Researcher: The target is venom peptide La1 from Liocheles australasiae: FGESCIAGRFIVPLGQQVTDQRDCALYKCVNYNKKFALETKRCATVNLKSGCKTVPGGAGAAFPSCCPMVTCK

The starting design is a 94-residue minibinder: MKYRMRFRLLEKAAEGVDEGVREGVADVRVEGNRLKAIFYFPDQTPIINAYAVLFESEENLEEAVKEDVAFALKNKTGREFSIDDLEFEFEKLN

Predicted starting complex, target first:
Amino acid sequence: FGESCIAGRFIVPLGQQVTDQRDCALYKCVNYNKKFALETKRCATVNLKSGCKTVPGGAGAAFPSCCPMVTCK
Amino acid sequence: MKYRMRFRLLEKAAEGVDEGVREGVADVRVEGNRLKAIFYFPDQTPIINAYAVLFESEENLEEAVKEDVAFALKNKTGREFSIDDLEFEFEKLN
């Protein structure tokens, strides 16, 4: 039945996954140590150095294609 | 390498937030340049965050975990938080 995880505005059924285009993340509801756990993947944190900048990911793309890319000269 | 991040919402940021999600613990494991964090809230479903690659050093690790805490709180509460809304204690374990 209604076995699921909550991820903000999303309800993720057990064993399924959803993408969050607003926050560029992937949510999956898994069984972990006899509990339901929300597995979250999100874009890597990057530390911008001098001479580097971020370029936006693909518009309307799903994770991970929506993750920003770092370019440096 | 294993780390532990204890976190707590500052009182002014905690208004309207359920008591069971105002604080918690993140158990953090780093293997090579990958980071995995498991967030425990007192009476809530755990959140598991998995990064594919860490970009840089241990200094950036602490900041990355702080941002992960804010993201986990957003998923628990539906509200946005910054790391300035929280108090942290970061500890290296063996």

How does it sit on the target?

Modeller: The structures and binding effects here are all computed, so they are plausible estimates rather than measurements. The binder's fourth strand and the loop before it pair with the target's backbone at L38 and T40, while binder I48 rests against target Y32 and A37. From the binder's helix, F71 covers target D23, A25, Y27 and R42, and D68 and K74 form salt bridges with target R42 and D23, respectively.

Researcher: The first round makes N49L and A64T. Binder N49 grazes target T40 and R42, and A64 grazes target T45. Is this variant predicted to bind more strongly?

Modeller: No, it is predicted to bind more weakly, so the start remains the running best. Both new side chains settle against those same residues, while binder N60 loses its packing with target N47. The contacts don't clearly explain the drop.

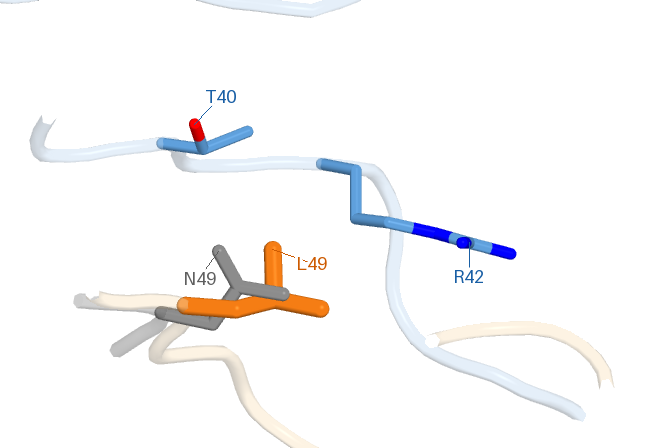
N49L beside target T40 and R42, with the old side chain gray, the new one orange and target residues blue. Throughout, dashed lines are the polar contacts of just the one model drawn; the discussion ignores those that don't recur across predictions.

Researcher: What would you expect from N49Q with F71R, which replaces the ring covering target D23, A25, Y27 and R42?

Modeller: Probably no change in predicted binding, so neither is kept. Q49 hydrogen-bonds to target T40, while R71 retains only the like-charged target R42. Gain and loss may cancel.

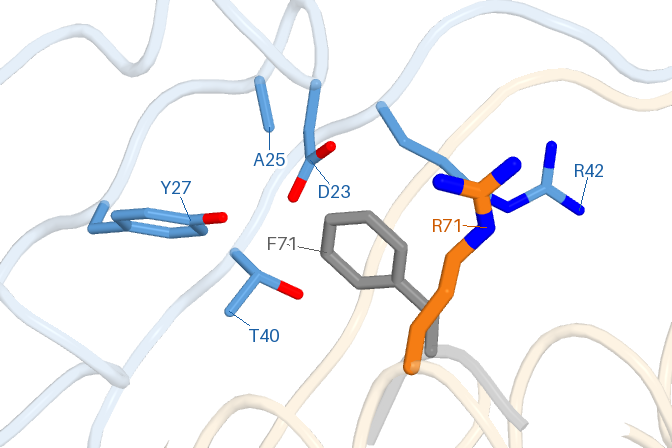
F71R with target D23, A25, Y27 and R42.

Researcher: Imagine N49L paired with Y51K, where the tyrosine lies against target R42. How would affinity compare?

Modeller: Predicted affinity is higher, and this becomes the running best. L49 and K51 both lean on target R42, and K51 hydrogen-bonds to target T45. That bond and added backbone pairing between binder A50 and target R42 may outweigh having two positive charges close together.

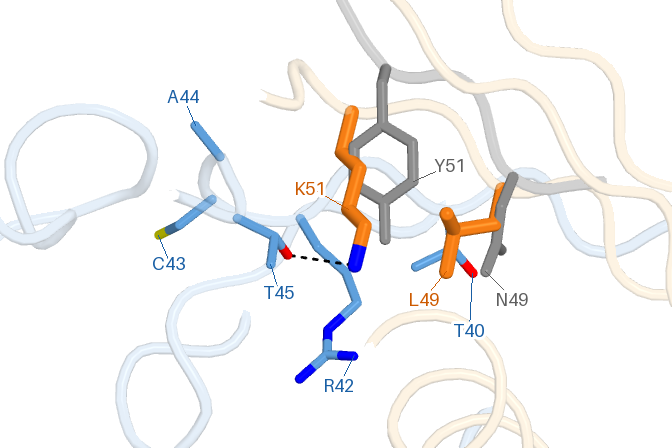
Y51K and N49L with target T40, R42 and T45.

Researcher: Binder I47 touches target L38, and F71 still covers its patch around target Y27. Is an I47Y, F71E variant predicted to bind more strongly?

Modeller: No, it appears weaker in the prediction. Y47 adds a hydrogen bond to target T40, and E71 a salt bridge to target R42. However, most of the ring's packing goes, as does the backbone bond from binder P46 to target L38, which may cost more.

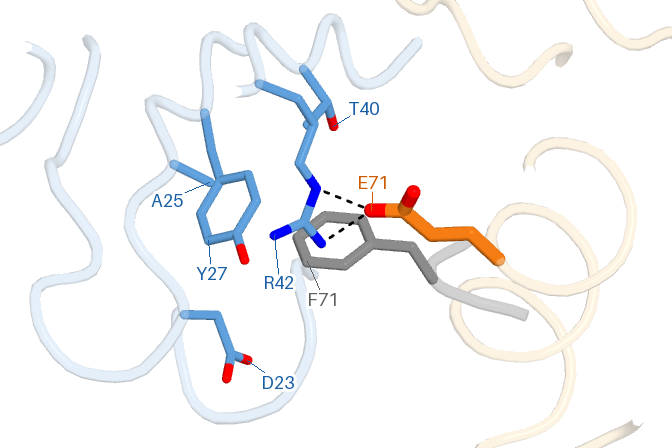
F71E with target D23, A25, Y27 and R42.

Researcher: Binder K51 contacts target R42 and T45, while A52 touches target A44 and pairs with the backbone of T45. What should K51Q with A52P do?

Modeller: Probably weaken predicted binding. Q51 still bonds to target T45, but binder P52 and L54 lose their backbone bonds to it. Proline has no amide hydrogen to donate, so it plausibly interrupts the pairing.

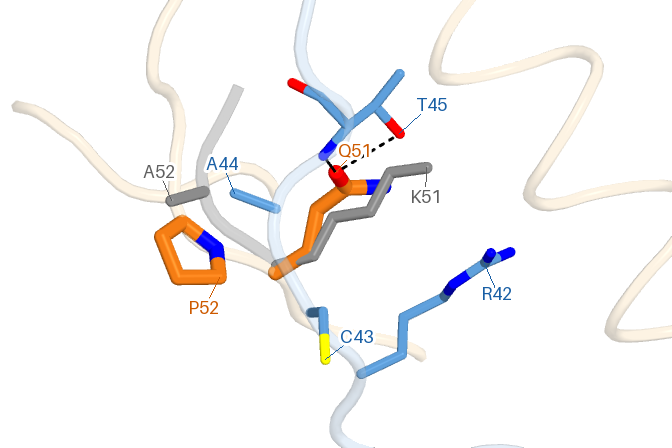
K51Q and A52P with target R42, A44 and T45.

Researcher: Suppose F71E comes with A50V instead. Binder A50 pairs with the backbone of target T40 and R42. How would affinity compare?

Modeller: It is modelled as lower. V50 keeps only the T40 pairing. E71 bridges to target R42, but binder D68 loses its own bridge there, and E71 sits near the negative target D23. The acid seems to trade away packing for little.

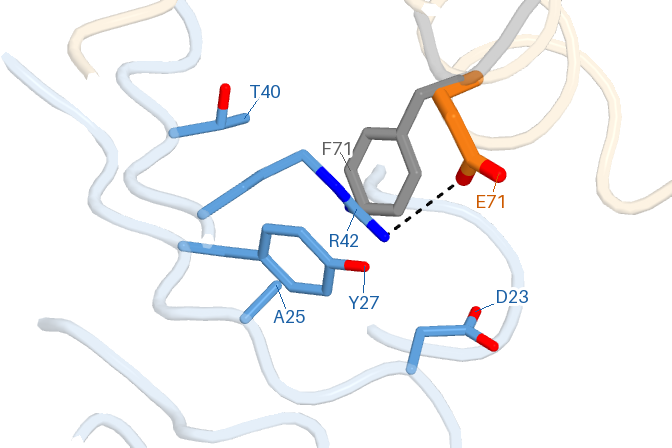
F71E with target D23, Y27 and R42.

Researcher: Binder E56, in a loop, touches target K49, and N60, on the helix, touches target N47. Is E56L with N60E predicted to bind more strongly?

Modeller: Yes, it is predicted to, and both substitutions join the running best. L56 lies across target T45, V46 and N47, while E60 and the backbone of binder F55 hydrogen-bond to that N47. Nonpolar cover and polar bonds may together secure this target loop.

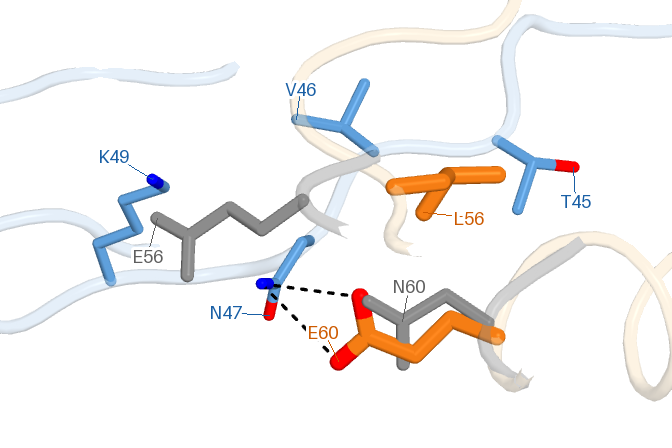
E56L and N60E with target T45, V46, N47 and K49.

Researcher: What would you expect from A50P with F55A? The alanine pairs with target T40 and R42, and the phenylalanine contacts target N47 and K49.

Modeller: Probably no shift in computed binding, so the running best stands. P50 exchanges backbone bonds for packing against target E39 and K41. A55 keeps its backbone bond to target N47 but leaves K49. The effects could be small or offsetting.

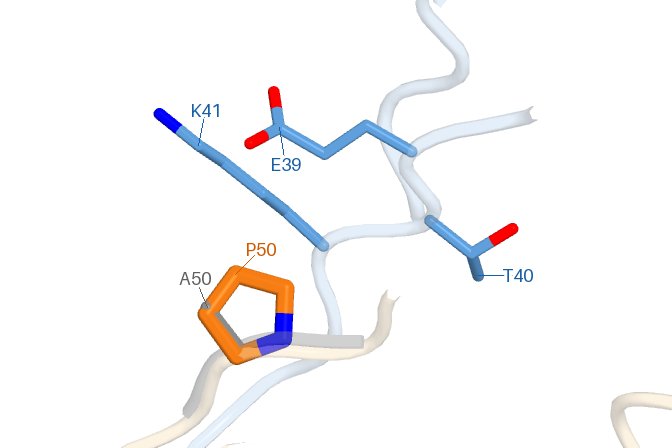
A50P with target E39, T40 and K41.

Researcher: Imagine A50Q at that same strand position, with A64Q where the helix skims target T45. How would affinity compare?

Modeller: Predicted affinity is roughly unchanged, and neither is kept. Q50 preserves the pairing and hydrogen-bonds to target E39, and Q64 rests on target T45. Such polar side chains may gain little over contact with water.

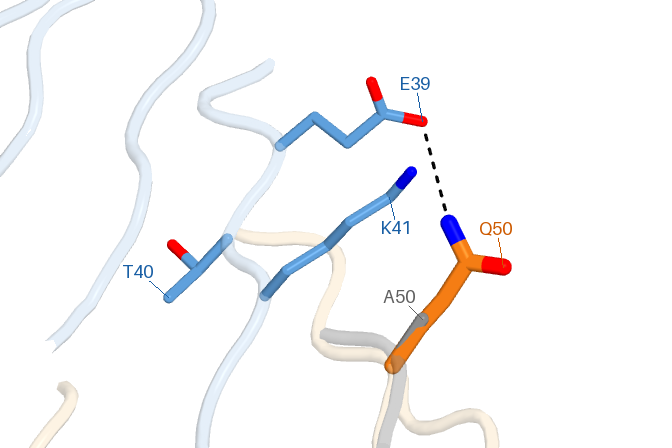
A50Q with target E39, T40 and K41.

Researcher: Binder Y40 just reaches target Y32, and K74 bridges to target D23. Is a Y40V, K74N variant predicted to bind more strongly?

Modeller: No, the prediction is comparable, so the running best holds. V40 has no lasting contact, and N74 only brushes target G8. The lost bridge may be dispensable, or offset by a new one between binder E80 and target R22.

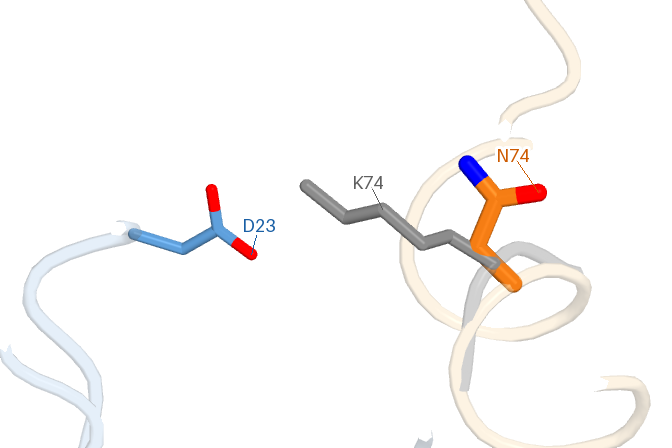
K74N with target D23.

Researcher: Binder P46 touches target A37 and pairs with L38, while N75 contacts target A7, G8, Y27 and L38. What should P46F with N75E do?

Modeller: Probably nothing to predicted binding, and neither carries forward. F46 reaches target Y32, K35 and A37 but loses the backbone bond. E75 leaves target A7 and hydrogen-bonds to T40 instead of Y27. It looks like an even exchange.

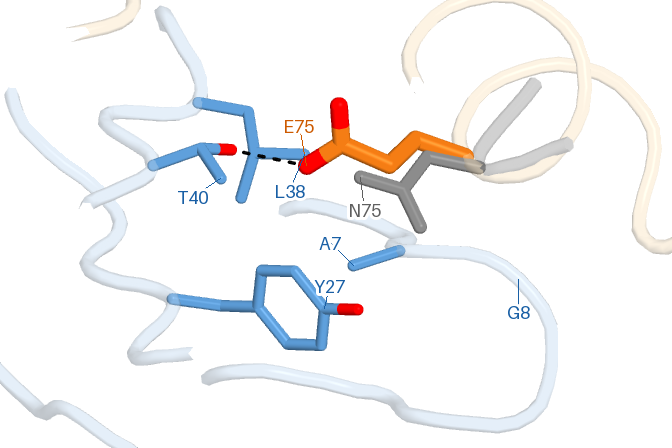
N75E with target A7, G8, Y27, L38 and T40.

Researcher: Picture Y40F, at the fringe of target Y32, with A50P, again replacing the alanine paired with target T40 and R42. How would affinity compare?

Modeller: It is predicted to be higher, making this the running best. F40 still only grazes target Y32. P50 packs against target E39 and K41, and binder F71 and N75 gain contact with target T40. These gains also appear with A50P and F55A, so the difference may lie in keeping F55 or in Y40F.

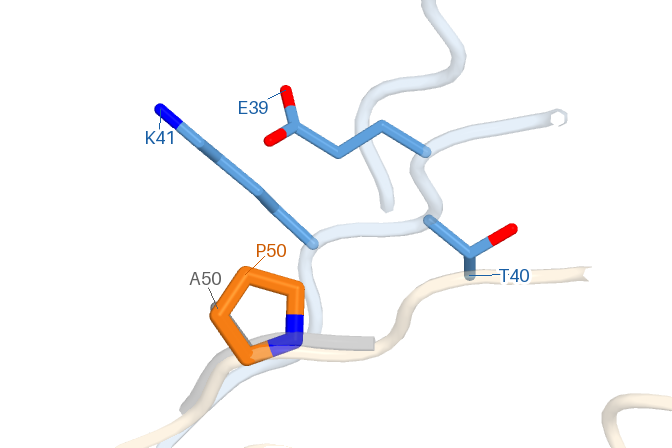
A50P beside target E39, T40 and K41.

Researcher: Binder I48 rests on target Y32 and A37, while L54 touches target V46 and pairs with T45 and N47. Is I48M with L54Y predicted to bind more strongly?

Modeller: No, modelled binding is weaker. Both keep their contacts, with M48 adding target E39 and Y54 adding target A44. But binder P46 slips off target Y32, and binder L56 off target V46, so the longer side chains may displace their neighbours.

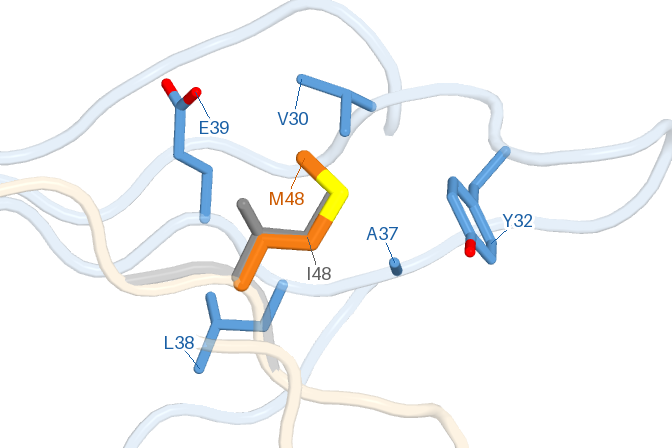
I48M with target Y32, A37, L38 and E39.

Researcher: What would you expect from L54M, again beside target V46, with E60S, which replaces the glutamate bonded to target N47?

Modeller: Probably weaker predicted binding. M54 reproduces the leucine's contacts, but S60 touches target N47 without a hydrogen bond, perhaps because it is too short. Binder F55 also shifts away from target S50 and C52.

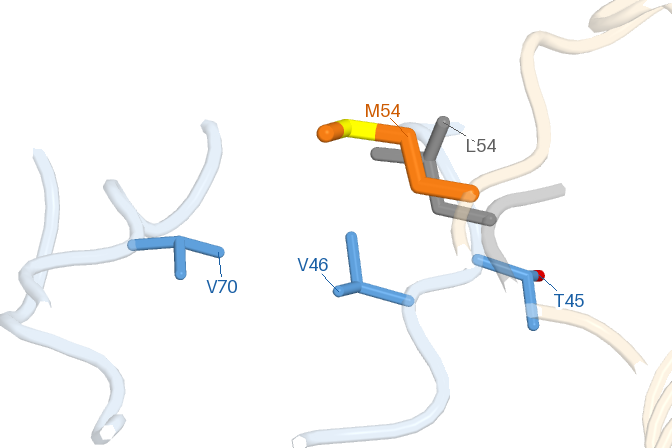
L54M with target T45, V46 and V70.

Researcher: Imagine I47Y with F55H. The isoleucine touches target L38, and the phenylalanine ring lies on target S50 and C52. How would affinity compare?

Modeller: Predicted affinity is far lower. Y47 again bonds to target T40, while H55 keeps the backbone bond to target N47 but loses the packing. Histidine may be too polar there, though I47Y has now featured in two setbacks and may share responsibility.

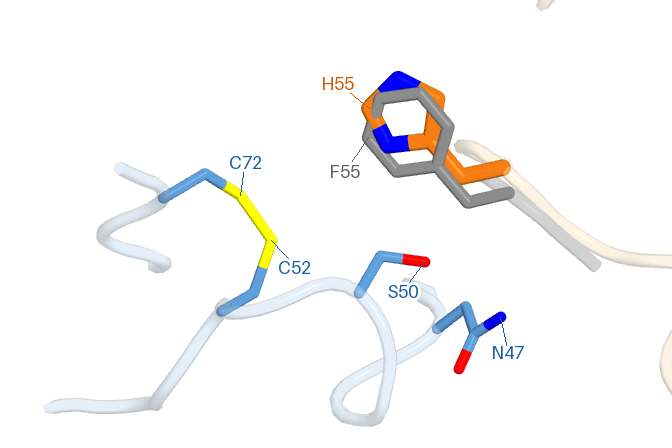
F55H with target N47, S50, C52 and C72.

Researcher: Binder I48 sits on target Y32 and A37 within the paired strand, and L56 spans target T45 to N47. Is an I48D, L56F variant predicted to bind more strongly?

Modeller: No, it is predicted to be far weaker. The binder cannot be placed reliably, so the new contacts are unknown. Burying a charge on a largely nonpolar patch is a plausible cause, but the bulkier F56 could contribute.

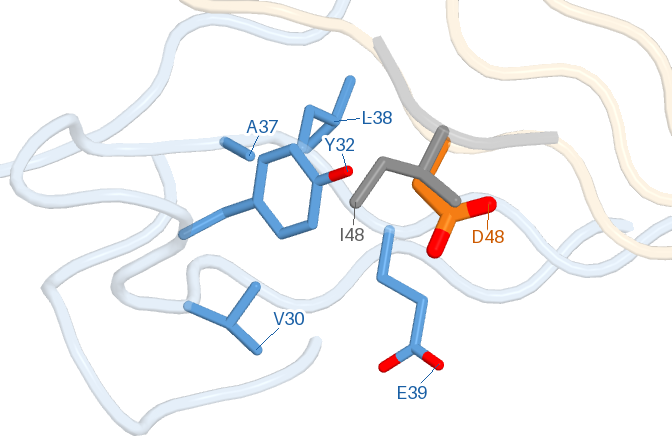
I48D with target V30, Y32, A37 and L38.

Researcher: Binder P50 lies against target E39 and K41, and N75 contacts target A7, G8 and L38 and hydrogen-bonds to T40. What should P50N with N75I do?

Modeller: Probably weaken computed binding. N50 regains a backbone bond to target T40 but gives up the proline's packing. I75 adds target Y27, yet its side chain cannot hydrogen-bond to T40. Either loss could matter.

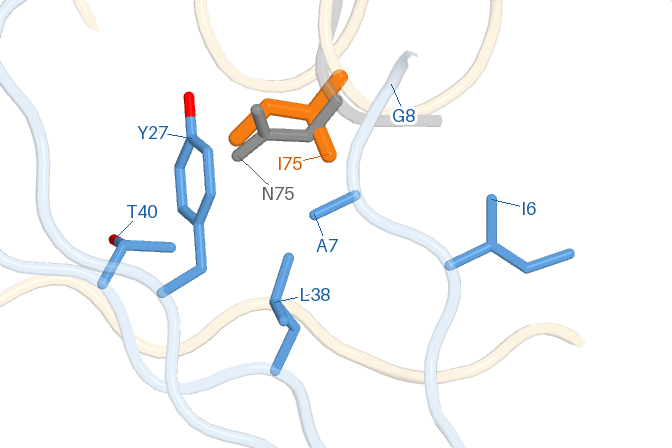
N75I with target A7, G8, Y27, L38 and T40.

Researcher: Suppose the substitutions are K51Q and E60S, at residues that hydrogen-bond to target T45 and N47, respectively. How would affinity compare?

Modeller: It is expected to be far lower. Q51 bonds to target T45 and the backbone of C43, but S60 hardly reaches target N47. Binder L49 and P50 also lose packing with target R42 and K41, suggesting a looser fit despite relief of the charge repulsion near R42.

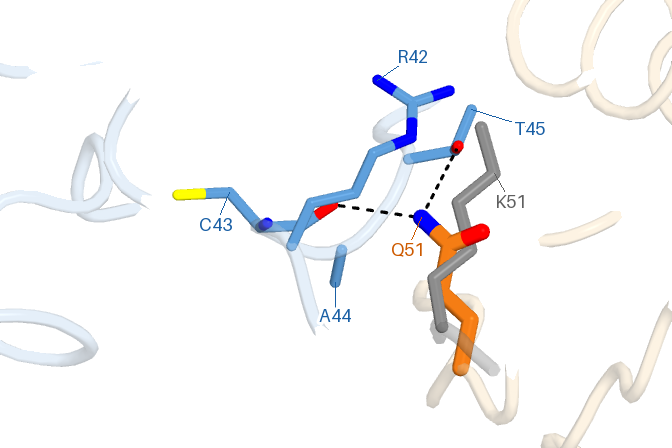
K51Q with target R42, C43, A44 and T45.

Researcher: Binder L49 lies on target T40 and R42, and F55 contacts target N47, S50 and C52. Is L49V with F55P predicted to bind more strongly?

Modeller: No, predicted binding is far weaker. V49 merely skims target T40, and P55 target N47, while binder L54 loses its backbone bond to that N47. Valine probably lacks reach, and proline probably distorts the loop.

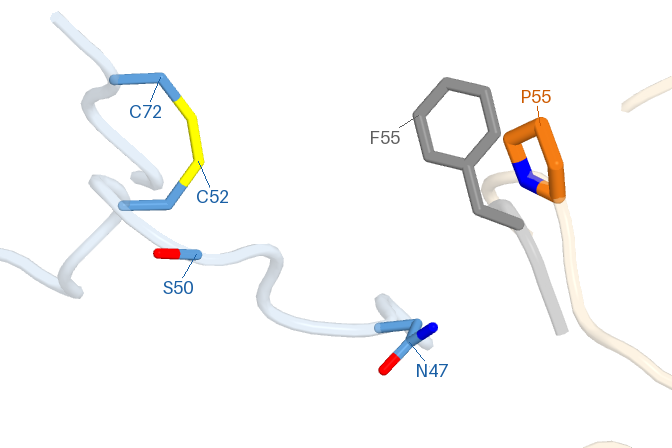
F55P with target N47, S50, C52 and C72.

Researcher: Which design comes out best overall?

Modeller: The one carrying Y40F, N49L, A50P, Y51K, E56L and N60E, which is predicted to bind far better than the start: MKYRMRFRLLEKAAEGVDEGVREGVADVRVEGNRLKAIFFFPDQTPIILPKAVLFLSEEELEEAVKEDVAFALKNKTGREFSIDDLEFEFEKLN

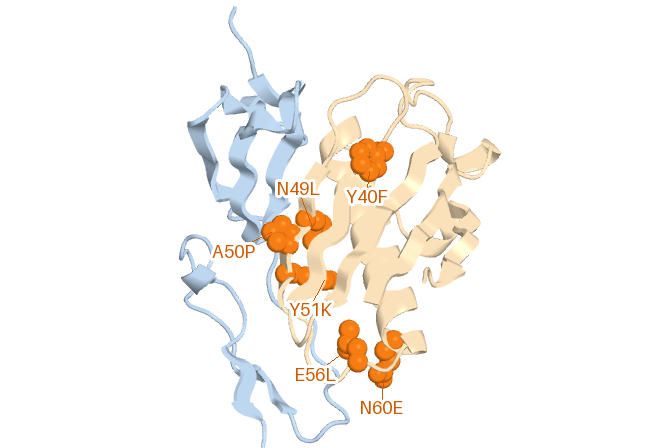
The final complex, with the target pale blue, the binder pale orange and side chains that differ from the start as orange spheres.

Researcher: What does this target want from a binder?

Modeller: The predictions favor backbone pairing with target L38, T40, T45 and N47, flanked by nonpolar side chains. On the binder, that means isoleucines at 47 and 48, leucines at 49, 54 and 56, and phenylalanine at 55. Proline is accommodated at 50, against target E39 and K41. Long polar side chains are favored at 51 and 60, with lysine reaching target T45 and glutamate reaching target N47. On the helix, the best design keeps F71 over target Y27 and R42, D68 bridged to R42, and N75 bonded to target G8 and T40.

The substitutions come in pairs, so individual preferences are inferences. Still, the predictions argue against acids at binder 48 or 71, tyrosine at 47, serine at 60, glutamine at 51, and proline at 52 or 55, where the backbone must bond to the target.